Student: The target is a MoaD/ThiS family protein from Caulobacterales, possibly one domain of it.

Its sequence is: MDERRRGRELAADLRPSAGNLLRRGGAPRMISVFVPSQLTAYTGGVTRVQAQGGTVGAVLDDLDRAYPGLKFRVIDEQDRVRRHMRLFVGQEETRDVRRSIAPGEELLIFGALSGG

The starting minibinder is: QRNYQTVNIDDGRAYFEDGTISKIVLEKAFDVTLDEGKSYVIDAPANPDPDDENPTSTISPIEEQ

In silico complex, binder last:
Amino acid sequence: MDERRRGRELAADLRPSAGNLLRRGGAPRMISVFVPSQLTAYTGGVTRVQAQGGTVGAVLDDLDRAYPGLKFRVIDEQDRVRRHMRLFVGQEETRDVRRSIAPGEELLIFGALSGG
Amino acid sequence: QRNYQTVNIDDGRAYFEDGTISKIVLEKAFDVTLDEGKSYVIDAPANPDPDDENPTSTISPIEEQ
Repeated sequence: MDERRRGRELAADLRPSAGNLLRRGGAPRMISVFVPSQLTAYTGGVTRVQAQGGTVGAVLDDLDRAYPGLKFRVIDEQDRVRRHMRLFVGQEETRDVRRSIAPGEELLIFGALSGG
Repeated sequence: QRNYQTVNIDDGRAYFEDGTISKIVLEKAFDVTLDEGKSYVIDAPANPDPDDENPTSTISPIEEQ
């Protein structure tokens, strides 16, 4: 039972484009990203995807390369997190795209209430 | 169009169909308390208008209320 559960988590890599394999230099910063159901149309219905990057912004840039348009739904043209979006690195909420993401941490994106 | 996701709370984690996240993160994201051993549905607008200032998502218990 445990072996199948581990395999399912790894099977969440659903990038249709092969372009992400061009860079083998440096440590790849593959980060698990949770995509809210509001935006899973961009990922083909997949809630959890993988992206490269060492910061929130870099991960969002990589997500946009794989899923065109997704970045703009999360941050605006000035790299500000949209008011209706909430982002977490691990268990810590952030609105700063320069927030570092260490290997083993994940980025979680929610389209929740803005505190109103 | 709205999307619905089922999530099950167990052992401090929120189990989605294709992954697991921390219960605490989900609680913080929705500003709620989620009970161990209970199931919830997350109701969210599907692909909301980019100009929508307040696209609403909610989390509600499945079983009885």

What is the site like?

Tutor: The target's strands present hydrophobic Phe34, Phe88, Leu108 and Phe110. Around them lie Ser37, Gln38, Thr47, Arg73 and the tail from Gly111 onward. All structures and binding effects here are computed predictions, not experimental findings.

Student: What does F16H do to the binder?

Tutor: Phe16, on the second strand, rests against the target's Phe34. The mutant is a poorer predicted binder. Histidine hardly reaches Phe34, and its smaller, more polar ring probably suits that surface less.

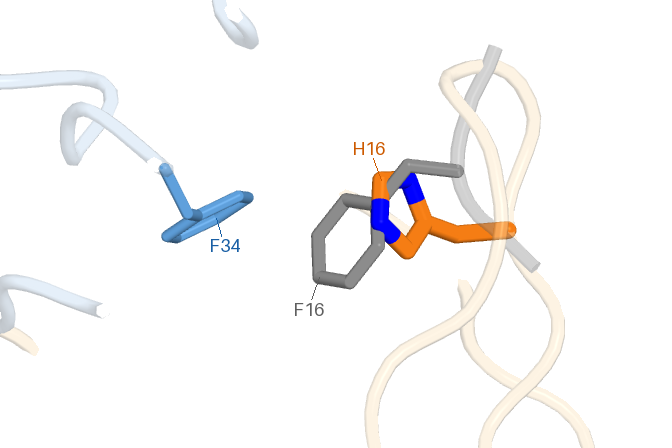
F16H beside the target's Phe34, with the old side chain gray, the new one orange and target residues blue. These views use one predicted model apiece and draw its polar contacts as dashes; some don't hold up in repeat predictions, and the text doesn't count them.

Student: What about S22K?

Tutor: Ser22, on the third strand, hydrogen-bonds to the target's Gln91. Predicted affinity decreases sharply. No reliable binding arrangement emerges, perhaps because a long, charged lysine cannot fit there.

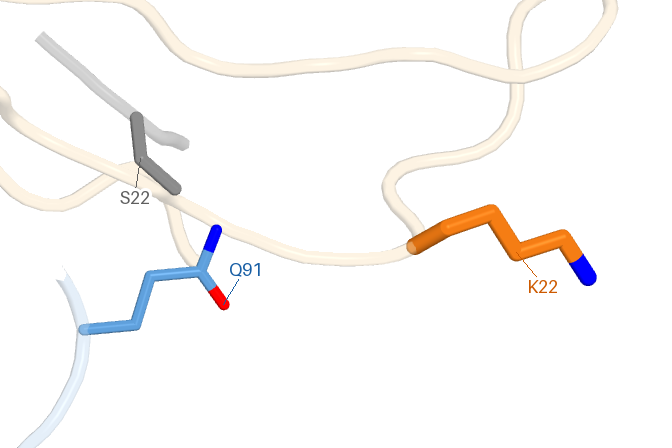
S22K laid onto the earlier design's pose, near the target's Gln91.

Student: And P55A?

Tutor: Loop residue Pro55 leans on the target's His84. This mutation is predicted to boost binding, and the mutant becomes the current lead. Ala55 hydrogen-bonds through its backbone to the target's Gln38, and the binder's Ile24, Val25 and Thr56 gain contacts. Removing proline frees a backbone NH and may let the loop settle closer.

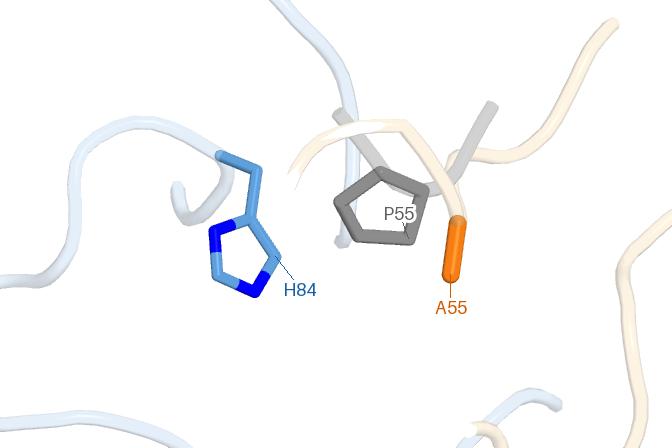
P55A beside the target's His84.

Student: What happens with D49L?

Tutor: Asp49, in the same loop, only grazes the target's Arg73. Predicted affinity is essentially unchanged, so the current lead stays. Leucine finds no lasting partner, suggesting that an uninvolved side chain has replaced a marginal one.

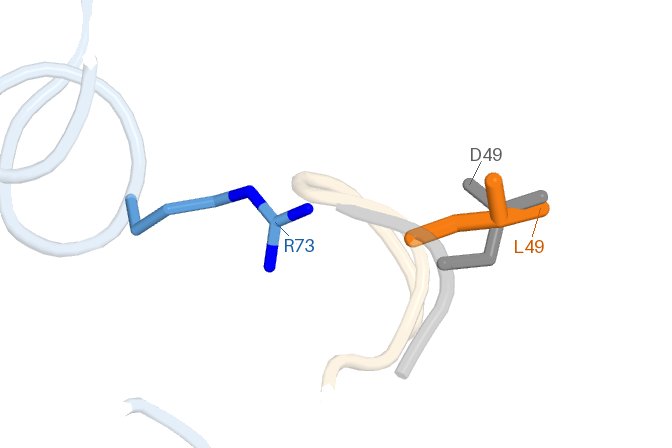
D49L near the target's Arg73.

Student: How does A44M fare?

Tutor: Ala44, on the fourth strand, sits against the target's Gln38. The mutant is a much poorer predicted binder. Methionine touches the target's Pro36, Ser37 and Gln38, but the binder's Asn47 and Thr56 lose contacts, and its Ser57 loses a backbone-to-backbone bond. The added bulk probably displaces the following loop.

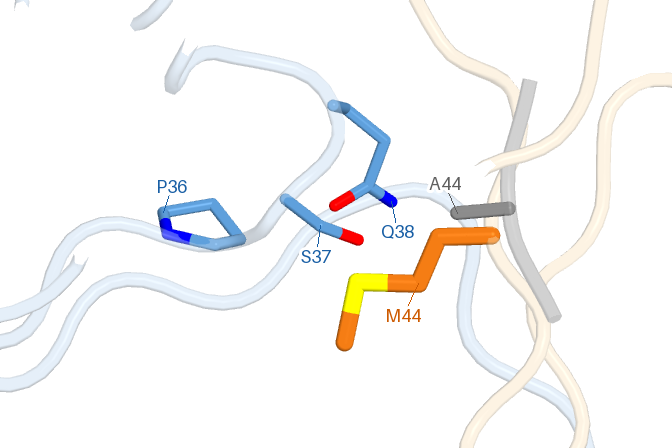
A44M with the target's Pro36, Ser37 and Gln38.

Student: What about D49Y?

Tutor: This again replaces the aspartate that brushes the target's Arg73. Predicted binding stays about level, and the mutation is not kept. Tyrosine also just skims Arg73, so the position seems to tolerate bulk without profiting from it.

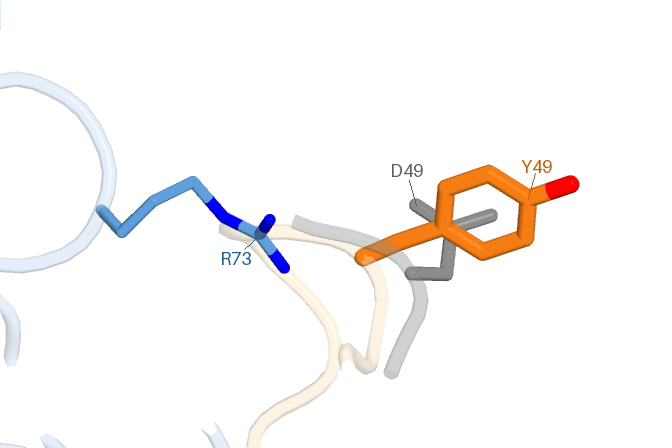
D49Y near the target's Arg73.

Student: And L26Q?

Tutor: Leu26, in the binder's helix, lies against the target's Phe110. The change is predicted to diminish binding. Glutamine makes little contact with the ring, and the binder's Ile24 and Val25 each lose a contact. New hydrogen bonds elsewhere apparently cannot offset weaker hydrophobic packing.

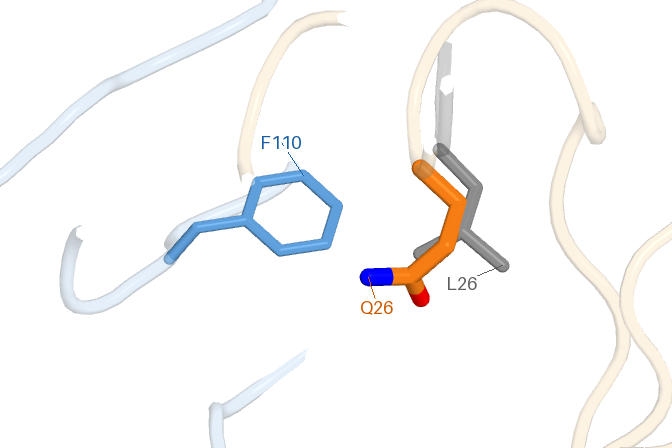
L26Q beside the target's Phe110.

Student: What does T56A do?

Tutor: Loop residue Thr56 touches the target's Gly111, Ala112 and Leu113. Predicted affinity increases, making this the current lead. Alanine keeps the Ala112 and Leu113 contacts, while the binder's Asp31 and Asn47 gain hydrogen bonds to the target's Gly115 and Tyr42, respectively. A smaller side chain may let the surfaces seat better.

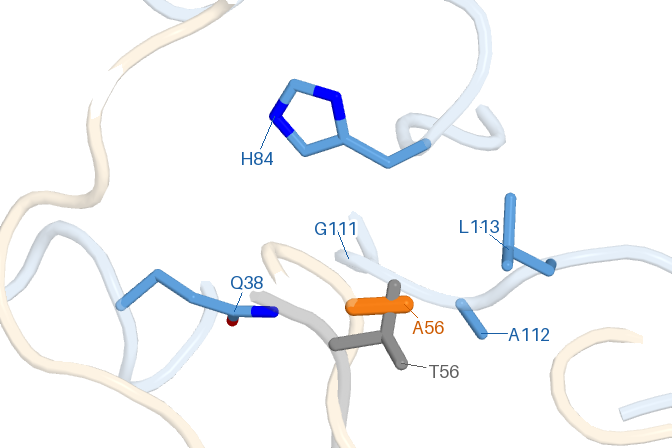
T56A among the target's Gln38, His84, Gly111, Ala112 and Leu113.

Student: What if D18Y, I24R and A29Y come together?

Tutor: Loop residue Asp18 hydrogen-bonds to the target's Thr47. In the helix, Ile24 grazes the target's Gln91, while Ala29 nestles against its Phe88 and Phe110 and makes a backbone bond to its Arg86. The trio is predicted to diminish binding greatly. No dependable complex emerges. Crowding at position 29 or lost bonds at 18 could explain this, but no single mutation can be blamed.

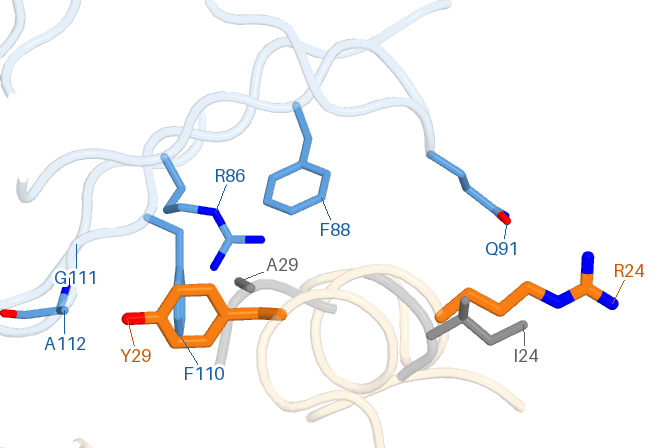
A29Y and I24R with the target's Arg86, Phe88, Gln91 and Phe110.

Student: How about T20S?

Tutor: Thr20, on the third strand, hydrogen-bonds through its backbone to the target's Arg48. The mutant is a comparable predicted binder, and the current lead stands. Serine keeps that bond, so the methyl group appears dispensable.

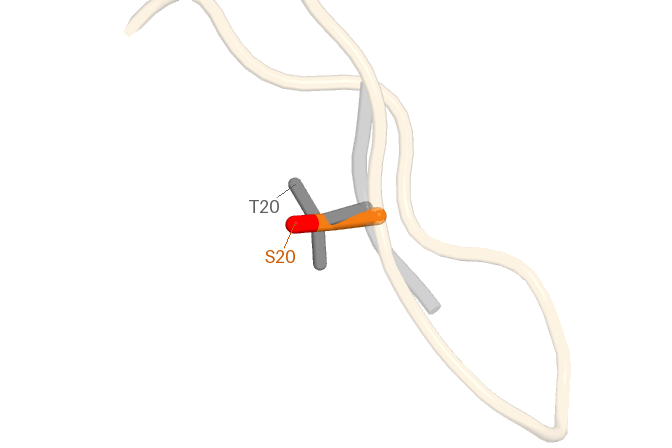
T20S, with no target residue close enough to be drawn.

Student: And D18S?

Tutor: Asp18 bonds to both the side chain and backbone of the target's Thr47. Predicted affinity decreases. Serine keeps only the side-chain bond, and the binder's Asn47 loses the target's Tyr42. Serine is probably too short to serve both partners.

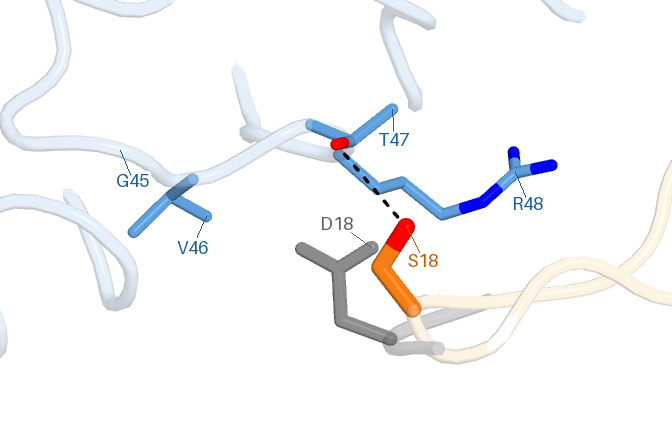
D18S with the target's Gly45, Val46, Thr47 and Arg48.

Student: What comes of Q5W?

Tutor: Gln5, on the first strand, touches the target's Ser37 and hydrogen-bonds to its Thr47. This gives a far poorer predicted binder. Tryptophan touches both, plus the target's Thr40, but lacks the bond, and the binder's Asp31 and Asn47 lose contacts. A large ring on this polar patch may shift the whole binder.

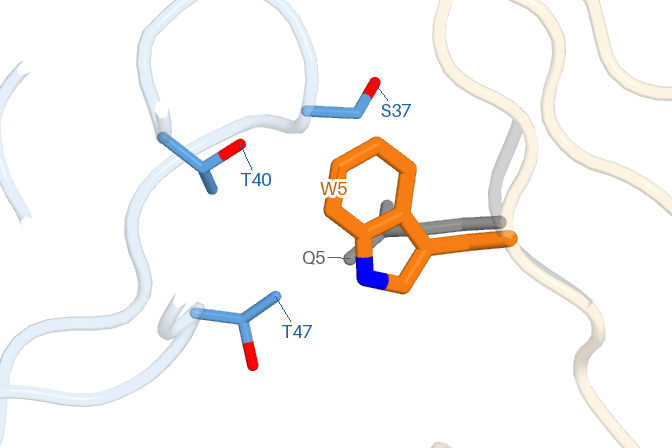
Q5W against the target's Ser37, Thr40 and Thr47.

Student: And N3V?

Tutor: Asn3, on the same strand, hydrogen-bonds to the backbone of the target's Ser37. The mutant is a better predicted binder and becomes the current lead. Valine rests against Ser37, which also gains a hydrogen bond from the binder's Gln5 and a contact with its Ala44. Valine's preference for strands may help align this edge.

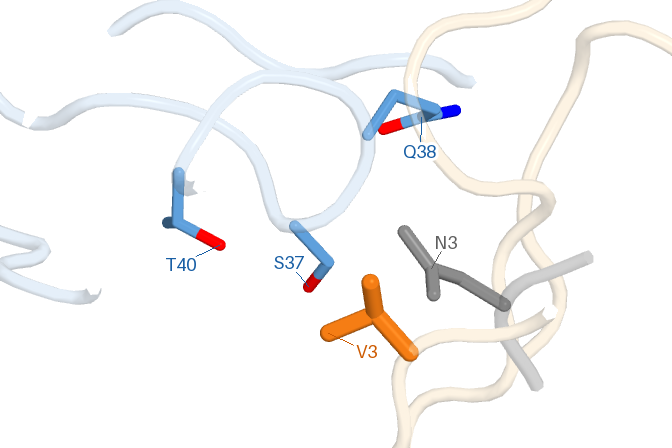
N3V near the target's Ser37, Gln38 and Thr40.

Student: What does P50Q do?

Tutor: Loop residue Pro50 lies against the target's Arg73 and Arg82. Predicted affinity decreases steeply. Yet glutamine keeps both contacts, reaches the target's Phe72 and hydrogen-bonds to Arg82, which also forms a salt bridge with the binder's Asp51. The contacts don't explain the result; proline's rigidity may matter.

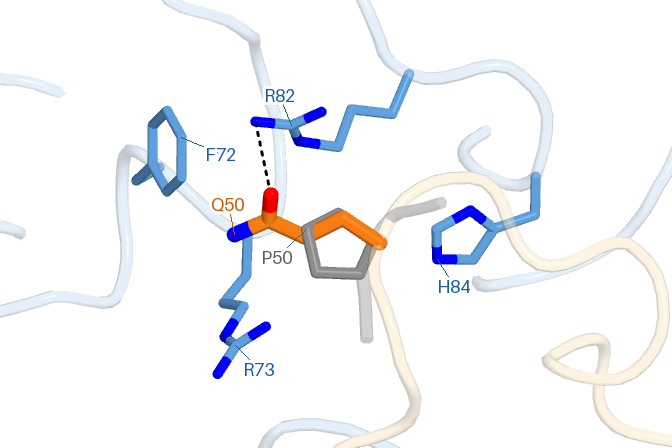
P50Q with the target's Phe72, Arg73, Arg82 and His84.

Student: What about T20S, D49E and S57A together?

Tutor: Thr20 makes its backbone bond to the target's Arg48, and Asp49 grazes the target's Arg73. Loop residue Ser57 bonds to the backbone of the target's Gly111 through both its backbone and side chain. The combination is predicted to boost binding, and all three enter the current lead. Ser20 and Ala57 keep their backbone bonds, while the longer Glu49 forms a salt bridge with Arg73. That bridge plausibly helps, even with the binder's Arg13 now near the like-charged Arg48. T20S alone is neutral, but the other two mutations cannot be separated.

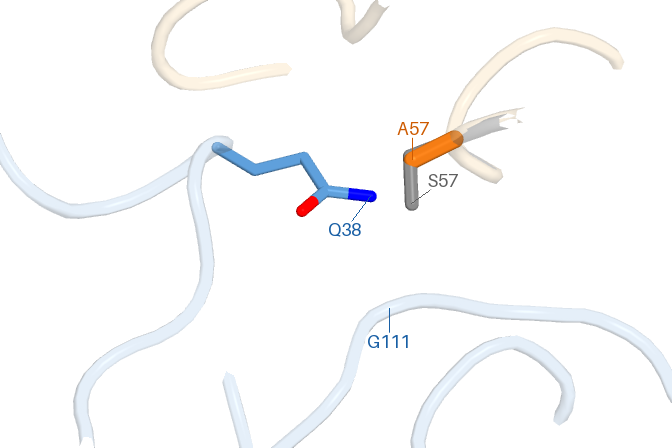
S57A with the target's Gln38 and Gly111.

Student: And V25T with N47V and P50A?

Tutor: Helix residue Val25 contacts the target's Phe88, Gln91 and Phe110. Loop residue Asn47 bonds to the target's Tyr42 and Arg73, and backbone-to-backbone with its Gln38. Pro50 now touches the target's Phe72, Arg73 and Arg82. The result is a poorer predicted binder. Thr25 retains the aromatic contacts and bonds to the backbone of the target's Gly90, but Val47 keeps only its backbone bond, Ala50 loses steady contact, and Glu49's salt bridge disappears. A loosened loop seems likely, though the individual effects are unresolved.

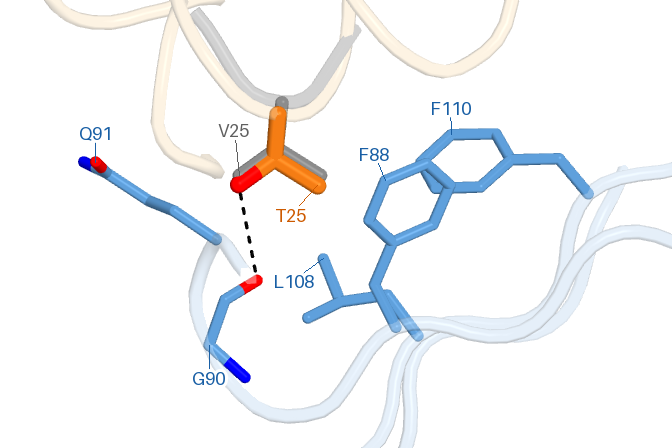
V25T among the target's Phe88, Gly90, Gln91, Leu108 and Phe110.

Student: How does N47Q fare?

Tutor: The binder's Asn47 links the target's Gln38, Tyr42 and Arg73. Lengthening it is predicted to diminish binding. Glutamine loses all those bonds and merely touches the target's Ala41. The network apparently depends on asparagine's exact reach.

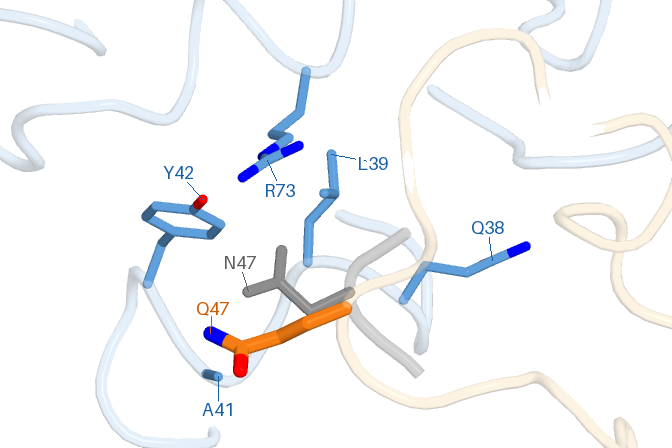
N47Q with the target's Gln38, Ala41, Tyr42 and Arg73.

Student: What about F16G?

Tutor: This removes the ring resting on the target's Phe34. Predicted affinity decreases. Glycine makes no lasting contact, and the binder's Asp18 loses its bond to the backbone of the target's Thr47. As with histidine, lost hydrophobic packing is the likely cause.

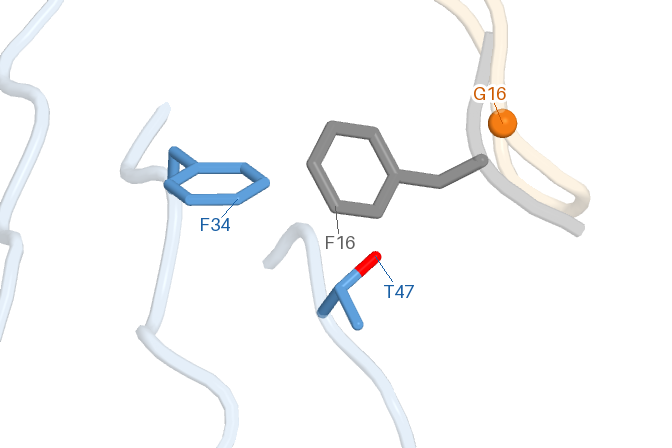
F16G with the target's Phe34 and Thr47.

Student: And S20R?

Tutor: Ser20 makes the backbone bond to the target's Arg48. The mutant is a far poorer predicted binder. No trustworthy bound structure emerges. Since threonine and serine both work here, arginine's bulk or its repulsion of Arg48 may be responsible.

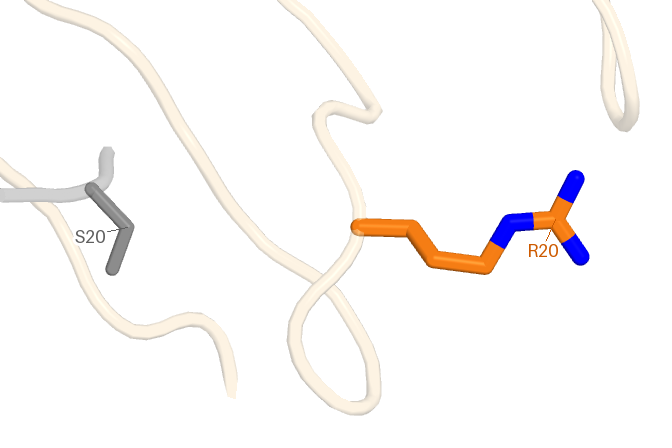
S20R laid onto the earlier design's pose, with no target residue close enough to be drawn.

Student: Which design is best overall?

Tutor: The one carrying N3V, T20S, D49E, P55A, T56A and S57A. It is a far better predicted binder than the start, with a confidently modelled interface.

Its sequence is: QRVYQTVNIDDGRAYFEDGSISKIVLEKAFDVTLDEGKSYVIDAPANPEPDDENAAATISPIEEQ

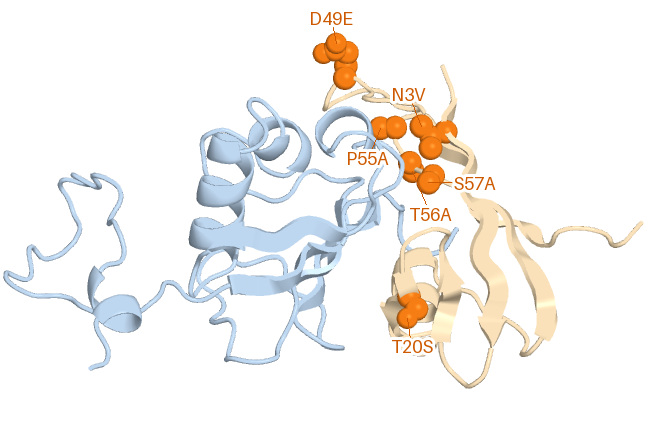
The final complex, with the target pale blue, the binder pale orange and side chains that differ from the start as orange spheres.

Student: So what does this target want from a binder?

Tutor: The predictions favor hydrophobic cover for the target's Phe34, Phe88, Leu108 and Phe110. The binder supplies it through Phe16, Ile21, Val25, Leu26 and Ala29, with mutations at 16 and 26 giving the clearest evidence.

Around that patch, they favor polar groups of the right length: the binder's Asp18 for the target's Thr47, Gln5 for its Ser37, and Asn47 for its Tyr42 and Arg73. Glu49 may add a useful charge partner for Arg73.

Elsewhere the binder does best with compact residues: valine at 3, serine or threonine at 20, proline at 50, and alanine at 44, 55 and 56. The predictions argue against bulk at 5 and 44, long positive side chains at 20 and 22, and polar replacements at 16 and 26. Extra local contacts are no guarantee of higher predicted affinity, especially when they disturb bonds elsewhere.